# A minibinder against dTDP-4-dehydrorhamnose 3,5-epimerase

The surface this binder covers on dTDP-4-dehydrorhamnose 3,5-epimerase, an enzyme from Alphaproteobacteria, is mostly loops, with a little strand and helix. It mixes prolines and aromatic rings with acidic side chains and exposed backbone. The 64-residue binder meets it mainly through its first two helices.

Target sequence: MQVLNTDIPGVRIVDPGRHMDDRGWLSEVWSQQTLADAGLDVTFTQDNLTFSPMPGVVRALHYQIPPEVQGKLITCLTGAIYDVALDIRVGSPTYGQHFALELRADHPRQLWVPPGLAHGYCSIKPDSMVLYKLTAPYDTHGAFGVLWNDPALEIDWPVSGDHAIVNGRDSAWPHLAELDSPFRWEE

Starting binder: MPELNEEEKRVLEYFRYFKSIAGRKYPTDLAVFEAYAKRAERSGTSPEVLEQVRRYVRQEAARR

Structure prediction before any mutation:
Amino acid sequence: MQVLNTDIPGVRIVDPGRHMDDRGWLSEVWSQQTLADAGLDVTFTQDNLTFSPMPGVVRALHYQIPPEVQGKLITCLTGAIYDVALDIRVGSPTYGQHFALELRADHPRQLWVPPGLAHGYCSIKPDSMVLYKLTAPYDTHGAFGVLWNDPALEIDWPVSGDHAIVNGRDSAWPHLAELDSPFRWEE
Amino acid sequence: MPELNEEEKRVLEYFRYFKSIAGRKYPTDLAVFEAYAKRAERSGTSPEVLEQVRRYVRQEAARR
């Protein structure tokens, strides 16, 4: 297992690898001990699946306010997604910056998004299925967001706004400039 | 004070946290609650739950 830092503090690329043989492969997409040994000592309490039949489906940019703040381990099971983590920790050296990574079913890479970031993705391929491992349960009462296509974010989404498939909730989040972020950068 | 059910208590807890980070922007606790409620309703918190917690917040503020 390899864990790589990104330019956004705490955001990490996790590569569990694949054991290959004549039948295909096996990958330990999550092992609590293996991940802890690699420096991510976290407890996941809820797993979610999403299924996006069309390319250009946008589910972004989400965070959950305390008390049920979420870290997320993101795995693409089928298809491919453009996965995005936006730093909303007030006082962070990378506040308002994002990290983006293509996650694909044909590569074992995952993205770790710690508490303090907003997360989302756009499907690149049809029939994209994504596993979310969450450190706290989803709670509607604290589920907030940042507008996915806010121009100030400069996110190069692989879909134009008039072709994006996005719901009413995700179309209506505030821009970063109006965000009441619950997160503070800890030095 | 009205007794809140478990869901309403969770909503009150999220509101109190939201108030701690954003409350200075608003002139009253009720105004902070409305800002919270717009966001929570957008994500699916029912208007009925929000109304019960709104009444609680109003009564709590009036007791001061």
């Amino acid at each position: 297992m390899q864990v790589l830092n990104t330019d956004i503090p705490g955001v990490r690329i996790v590569d569990p690898g694949r054991h290959m043989d004549d039948r295909g492969w096996l990958s330990e997409v999550w092992s609590q001990q293996t991940l802890a040994d690699a420096g991510l000592d976290v407890t996941f309490t809820q797993d979610n699946l999403t299924f996006s039949p069309m390319p250009g489906v946008v589910r972004a940019l989400h965070y959950q306010i305390p008390p049920e703040v979420q870290g997320k381990l993101i795995t693409c099971l089928t298809g491919a997604i453009y996965d995005v983590a936006l730093d909303i920790r007030v006082g962070s050296p990378t506040y308002g910056q994002h990290f983006a990574l293509e996650l694909r079913a044909d590569h074992p890479r995952q993205l770790w998004v710690p508490p303090g970031l907003a997360h989302g993705y756009c499907s690149i391929k049809p029939d994209s299925m994504v596993l979310y491992k969450l450190t706290a349960p989803y709670d509607t009462h604290g589920a907030f967001g940042v507008l996915w296509n806010d121009p100030a974010l400069e996110i190069d989404w692989p879909v134009s706004g008039d072709h994006a498939i996005v719901n009413g909730r995700d179309s209506a989040w505030p821009h970063l400039a109006e965000l009441d972020s619950p997160f503070r950068w800890e030095e | 004070m009205p007794e809140l059910n478990e869901e309403e208590k969770r909503v009150l807890e999220y509101f109190r946290y939201f108030k701690s980070i954003a409350g200075r922007k608003y002139p009253t606790d009720l105004a902070v609650f409305e800002a919270y409620a717009k966001r929570a309703e957008r994500s699916g918190t029912s208007p009925e739950v929000l109304e019960q917690v709104r009444r609680y917040v109003r009564q709590e503020a009036a007791r001061r």

All structures and binding outcomes here are computational estimates, and none has been measured. Each mutant is built on the best design so far, the baseline, and compared with it.

1. Per the model, Tyr26 to Phe probably lowers affinity for the target. Tyr26 sits in a binder loop and only grazes the target's Asp180, and the mutant cannot be placed reliably. The missing hydroxyl may support the loop or a polar approach to Asp180, but so faint a contact explains little. Tyr26 stays.

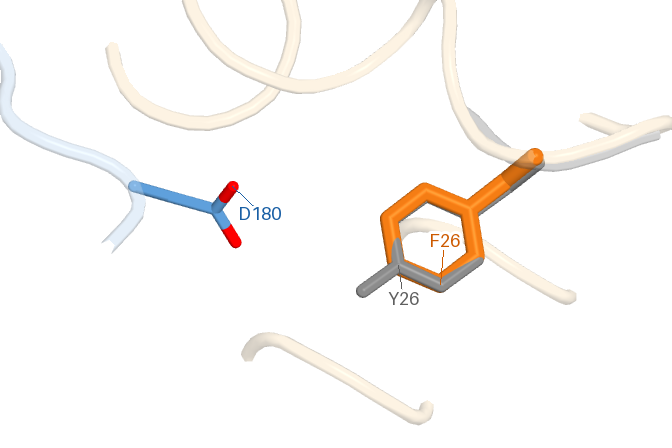
Tyr26 to Phe near target Asp180, overlaid on the earlier pose, with the old side chain gray, the new one orange and target residues blue. Only one of the repeated predictions is pictured each time, with dashes for its possible hydrogen bonds; the text follows the consensus of the predictions, so the two can differ.

2. Benchmarked against the baseline, the Arg24 to Lys mutant ranks higher for predicted binding. Neither side chain makes a lasting contact with the target from this position on the binder's first helix, and the positive charge is conserved, so the contacts do not account for the gain. Lys24 is carried forward.

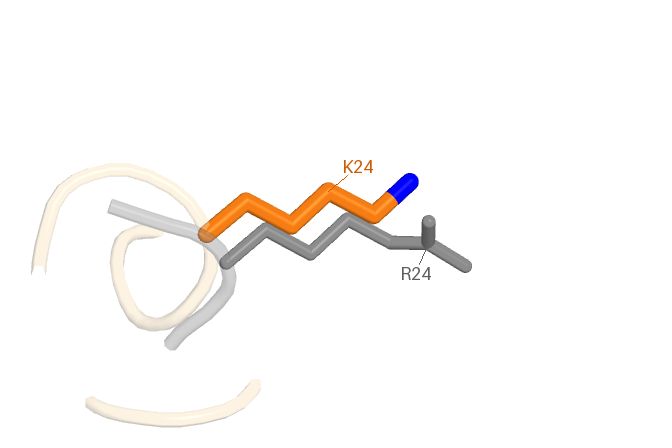
Arg24 to Lys, with no target residue close enough to draw.

3. The predicted effect of Tyr26 to Phe, now alongside Lys24, is much weaker binding. The tyrosine again just brushes target Asp180, and the phenylalanine again leaves the placement uncertain. The repeat suggests that the hydroxyl matters, though it does not show why. The baseline is unchanged.

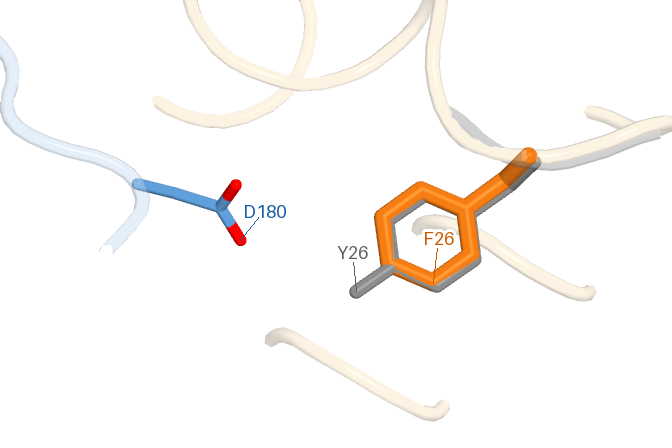
Tyr26 to Phe near target Asp180, overlaid on the earlier pose.

4. Ile21 to Phe together with Arg63 to Ala is predicted to strengthen binding. From the first helix, Ile21 reaches only the target's Pro182, whereas Phe21 also lies against Ile65, Asp180 and Ser181, spanning two target loops. Position 63, on the third helix, has no persistent target contact in either form. The broader ring is the plausible source of the gain, but neither substitution is tested alone. Both enter the baseline.

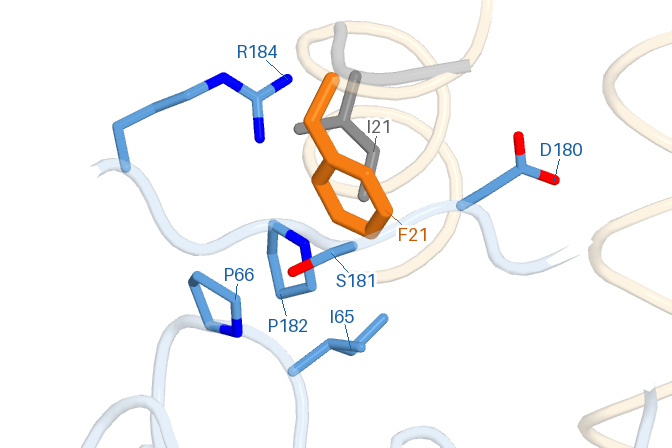
Ile21 to Phe among target Ile65, Pro66, Asp180, Ser181, Pro182 and Arg184.

5. Judged against the baseline, Lys25 to Glu confers greatly diminished binding in the model. Lys25, on the first helix, forms a salt bridge with target Asp180, and the mutant has no dependable bound position. Reversing the charge presumably turns that attraction into repulsion, so Lys25 is retained.

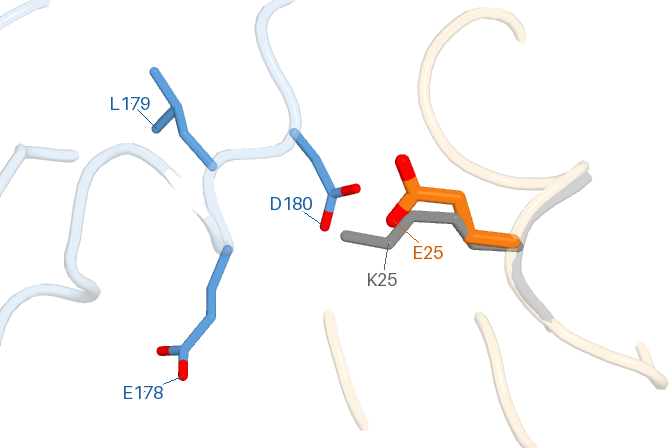
Lys25 to Glu near target Glu178, Leu179 and Asp180, overlaid on the earlier pose.

6. According to the model, Tyr36 to Lys probably lowers affinity sharply. Tyr36, on the second helix, hydrogen-bonds to the backbone of target His141 and rests against Phe144. With lysine, no convincing complex emerges. A flexible, charged chain is probably a poor replacement for a rigid ring that both covers a nonpolar surface and positions a hydroxyl. Tyr36 stays.

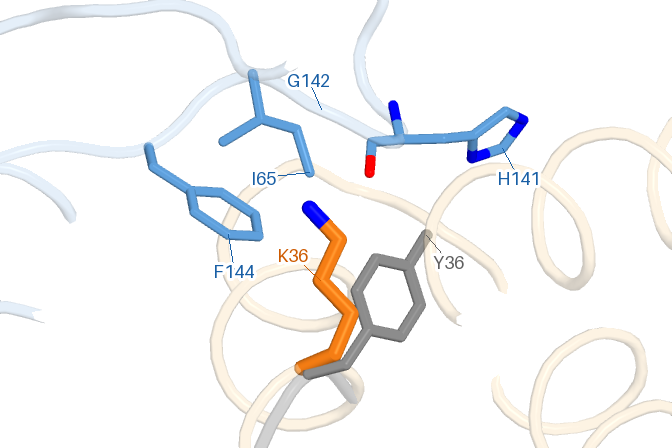
Tyr36 to Lys near target Ile65, His141, Gly142 and Phe144, overlaid on the earlier pose.

7. Set against the baseline, the Tyr17 to Lys mutant ranks far lower for predicted binding. Tyr17, on the first helix, covers the target's Pro66 and Pro67, while the lysine mutant's placement is unreliable. Proline rings stack well against aromatic faces, and lysine likely cannot supply that fit. The substitution is dropped.

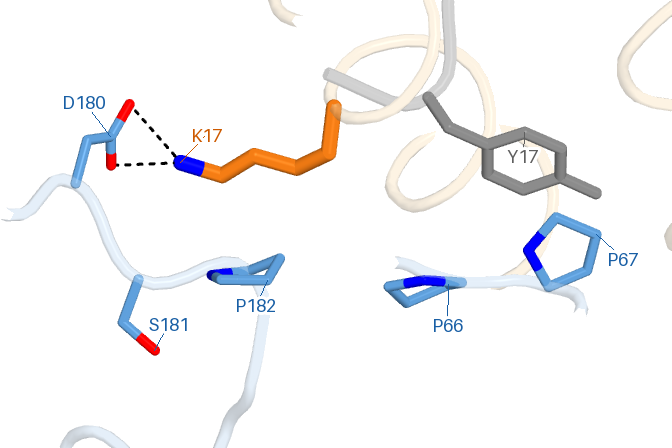
Tyr17 to Lys near target Pro66, Pro67, Asp180, Ser181 and Pro182.

8. The expected effect of Tyr14 to Val is much weaker binding. Tyr14 reaches from the first helix to target Ile65, Pro66 and Pro67 in one loop and Asp139, His141 and Gly142 in another, hydrogen-bonding to Asp139. The mutant cannot be positioned with confidence. Valine is presumably too short to bridge these loops, and it has no hydroxyl. Tyr14 is kept.

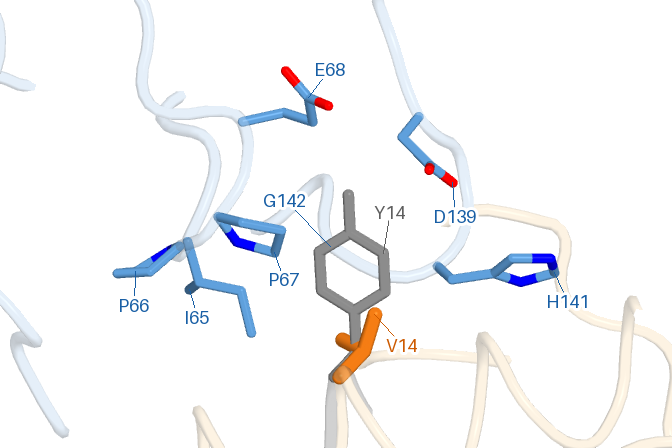
Tyr14 to Val near target Ile65, Pro66, Pro67, Glu68, Asp139, His141 and Gly142, overlaid on the earlier pose.

9. Ala40 to Thr strengthens modelled binding to the target. Ala40, on the second helix, only skims target Thr140, His141 and Phe144. Thr40 settles against His141 and hydrogen-bonds to the backbone of Thr140 and His141, although the binder's Arg42 loses touch with target Trp173. A small hydroxyl-bearing side chain seems well suited to this exposed loop backbone, and Thr40 joins the baseline.

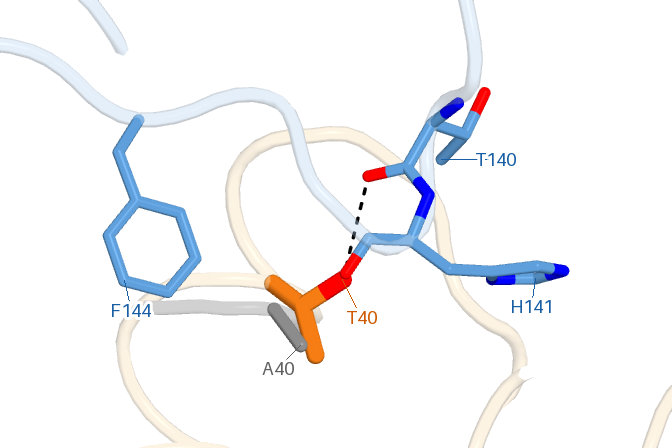
Ala40 to Thr beside target Thr140, His141 and Phe144.

10. Relative to the baseline, Arg39 to Thr confers much poorer predicted binding. Arg39, on the second helix, lies against target Phe144, and the mutant yields no trustworthy pose. Shortening the side chain and removing its charge are both substantial changes, but the contacts do not establish the cause. Arg39 remains in this baseline.

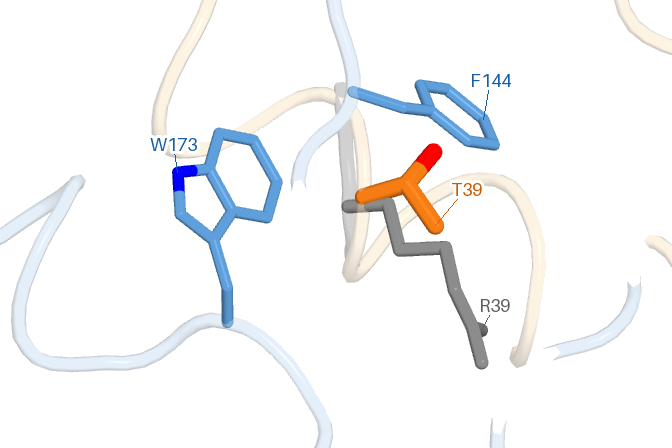
Arg39 to Thr near target Phe144 and Trp173, overlaid on the earlier pose.

11. Per the model, Tyr36 to Gln with Ser43 to Thr probably cuts affinity severely. On the second helix, Tyr36 engages target Phe144 and the His141 backbone, while Ser43 sits against Ala143 and hydrogen-bonds to its backbone. The mutant's position is unresolved. Losing the ring fits the result with Lys36, though threonine's extra methyl could also crowd position 43. Neither is kept.

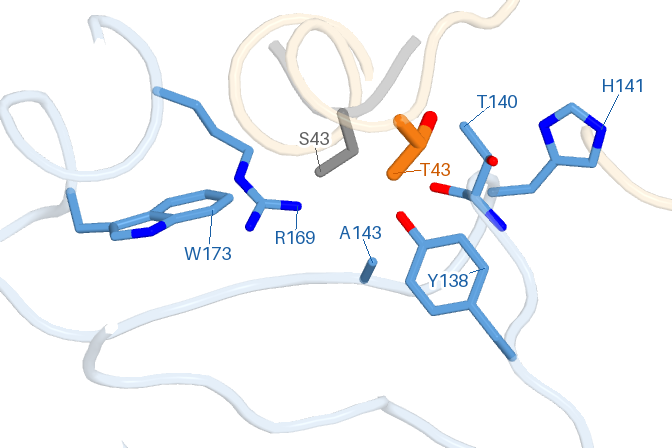
Ser43 to Thr near target Tyr138, Thr140, His141, Ala143, Arg169 and Trp173, overlaid on the earlier pose.

12. Compared with the baseline, the Gly44 to Ser mutant ranks far lower for computed binding. Gly44, in the loop after the second helix, has only a glancing contact with target Thr140, and the mutant has no reliable placement. That contact explains little, but the turn may need backbone angles that glycine adopts most easily. Gly44 stays.

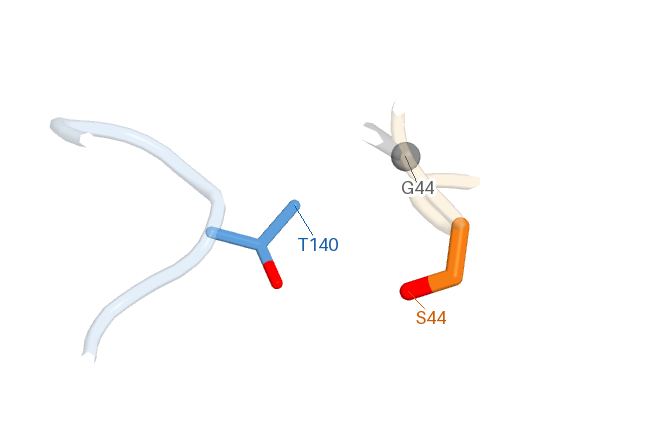
Gly44 to Ser near target Thr140, overlaid on the earlier pose.

13. The likely effect of Arg42 to Tyr is that modelled binding gets much weaker. From the second helix, both side chains lie against target Arg169 and Ala172, so the contacts leave the loss unexplained. Arginine's flexibility or charge may matter here, and it is retained.

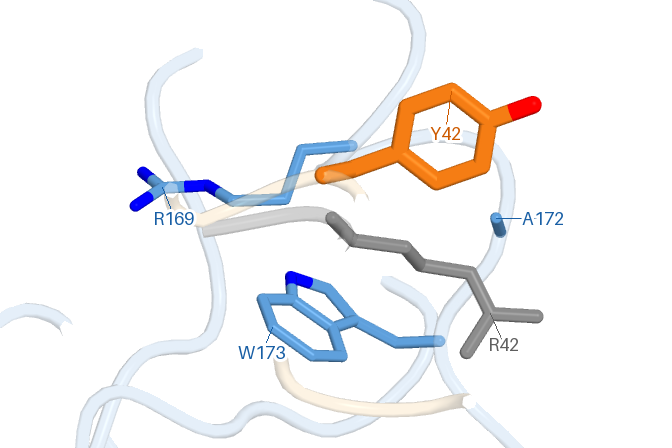
Arg42 to Tyr beside target Arg169, Ala172 and Trp173.

14. Ser20 to Glu combined with Arg39 to Thr is predicted to strengthen binding. Position 20, on the first helix, makes no steady contact either way. Thr39 keeps the contact with target Phe144 and adds Trp173, while the binder's Thr40 gains Phe144 but gives up its hydrogen bonds to the Thr140 and His141 backbone. Thr39 alone fares badly on the same baseline, so its effect appears to depend on Glu20, for reasons the contacts do not reveal. Both are carried forward.

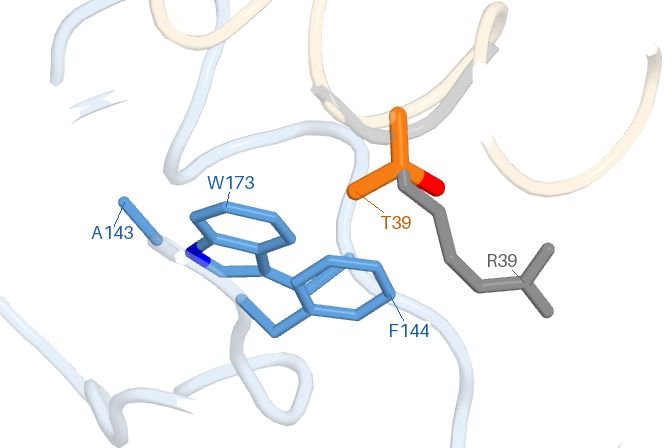
Arg39 to Thr beside target Ala143, Phe144 and Trp173.

15. Judged against the baseline, Arg10 to Lys confers essentially no change in predicted binding. Either residue forms a salt bridge from the first helix to target Asp139, which suggests that the positive charge matters more than the group carrying it. The baseline keeps Arg10.

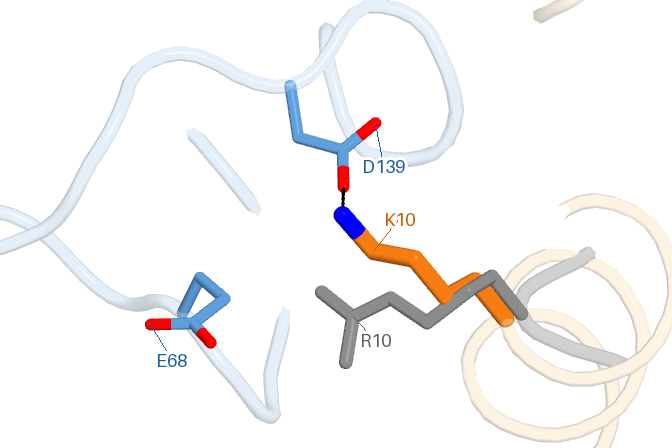
Arg10 to Lys beside target Glu68 and Asp139.

16. In the model, Tyr14 to Val with Ser43 to Phe probably lowers affinity steeply. Tyr14 bridges its two target loops, now touching Glu68 too, and Ser43 hydrogen-bonds to the target's Ala143 backbone. The mutant gives no credible complex. Val14 is already damaging by itself, so the cost of Phe43, which lacks the hydroxyl, cannot be separated. Both are dropped.

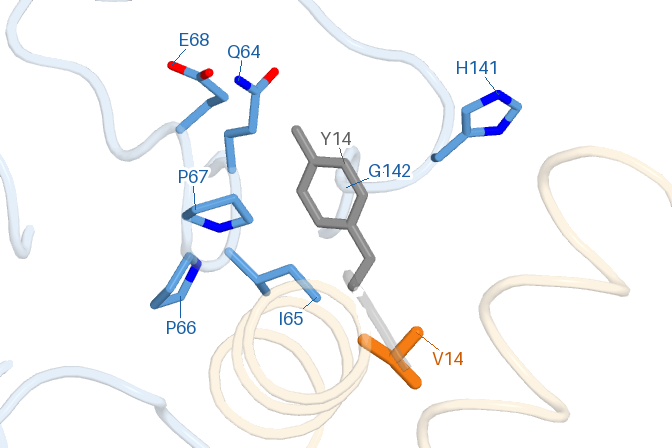
Tyr14 to Val near target Gln64, Ile65, Pro66, Pro67, Glu68, His141 and Gly142, overlaid on the earlier pose.

17. Benchmarked against the baseline, the mutant with Tyr14 to Thr and Phe18 to Trp ranks far lower for predicted binding. Thr14 touches only target Ile65 and His141, losing the prolines, Glu68, Gly142 and the hydrogen bond to Asp139. Trp18, a turn along the helix, keeps Phe144 and adds Ile65. The binder's Thr40 trades Phe144 for a hydrogen bond to the His141 backbone. Shortening position 14 is the likelier cause, given the valine result, though Trp18 is not tested alone. Neither is adopted.

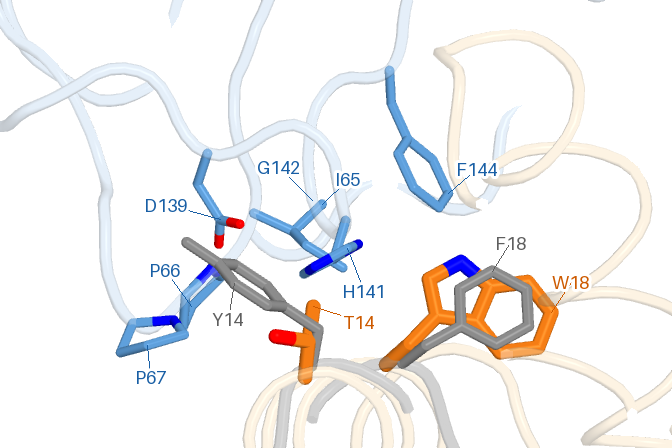
Tyr14 to Thr and Phe18 to Trp among target Ile65, Pro66, Pro67, Asp139, His141, Gly142 and Phe144.

18. The expected effect of Glu13 to Met with Ser43 to Gln is much weaker binding. Position 13, on the first helix, touches target Pro67 in both forms. Gln43 lies against Ala143 and Trp173, and its backbone hydrogen-bonds to Arg169, but serine's bond to the Ala143 backbone is gone. That loss may outweigh the new contacts, although removing the charge of Glu13 could also contribute. The baseline stands.

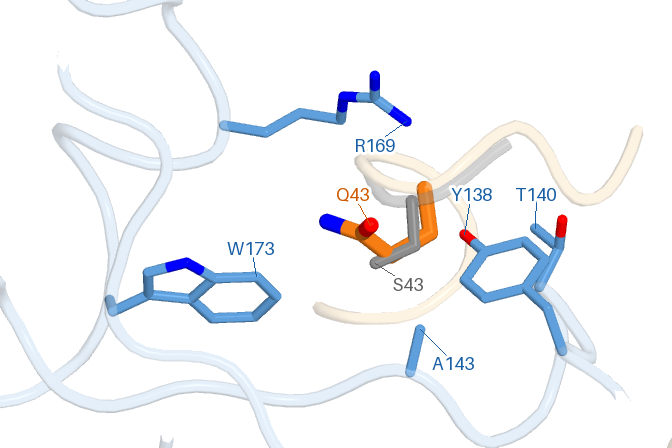
Ser43 to Gln beside target Tyr138, Thr140, Ala143, Arg169 and Trp173.

The best design overall is mutant 14, which carries Glu20, Phe21, Lys24, Thr39, Thr40 and Ala63. Its interface is confidently modelled, and its predicted binding is far better than that of the starting binder.

Final binder: MPELNEEEKRVLEYFRYFKEFAGKKYPTDLAVFEAYAKTTERSGTSPEVLEQVRRYVRQEAAAR

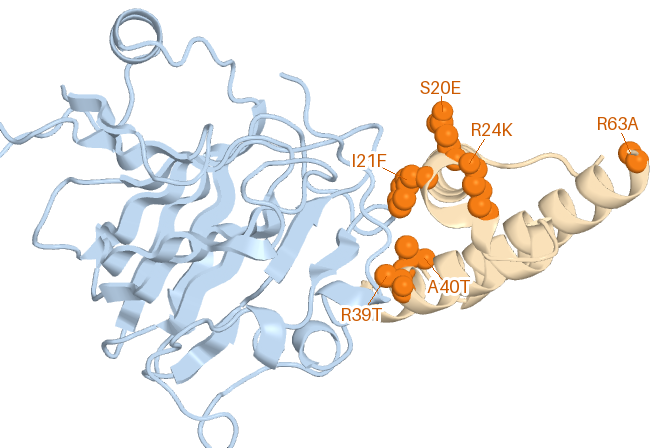
The final complex, with the target pale blue, the binder pale orange and side chains that differ from the start as orange spheres.

The predictions favor an aromatic binder face with polar anchors around it. Tyr14 bridges the target's Ile65 to Glu68 and Asp139 to Gly142 loops, Tyr17 covers Pro66 and Pro67, and Tyr36 engages Phe144 and the His141 backbone. Phe18 also meets Phe144, and Phe21, introduced as part of a pair, extends to the Pro182 loop. Positive charge is favored opposite the target's aspartates, with Arg or Lys at binder position 10 for Asp139 and Lys25 for Asp180. Small hydroxyl side chains suit positions 40 and 43, beside the target's Thr140 to Phe144 stretch, while Thr39 is favored only with Glu20. The binder's Glu7, Val11 and Thr45 also contact target His141 but are untested.

The predictions argue against replacing the interface tyrosines with short or flexible residues, or putting an acid at position 25. Every mutant that enlarges Ser43 also fares poorly, though always with a second substitution. Tyr26, Arg42 and Gly44 are best kept, even though their contacts do not explain why.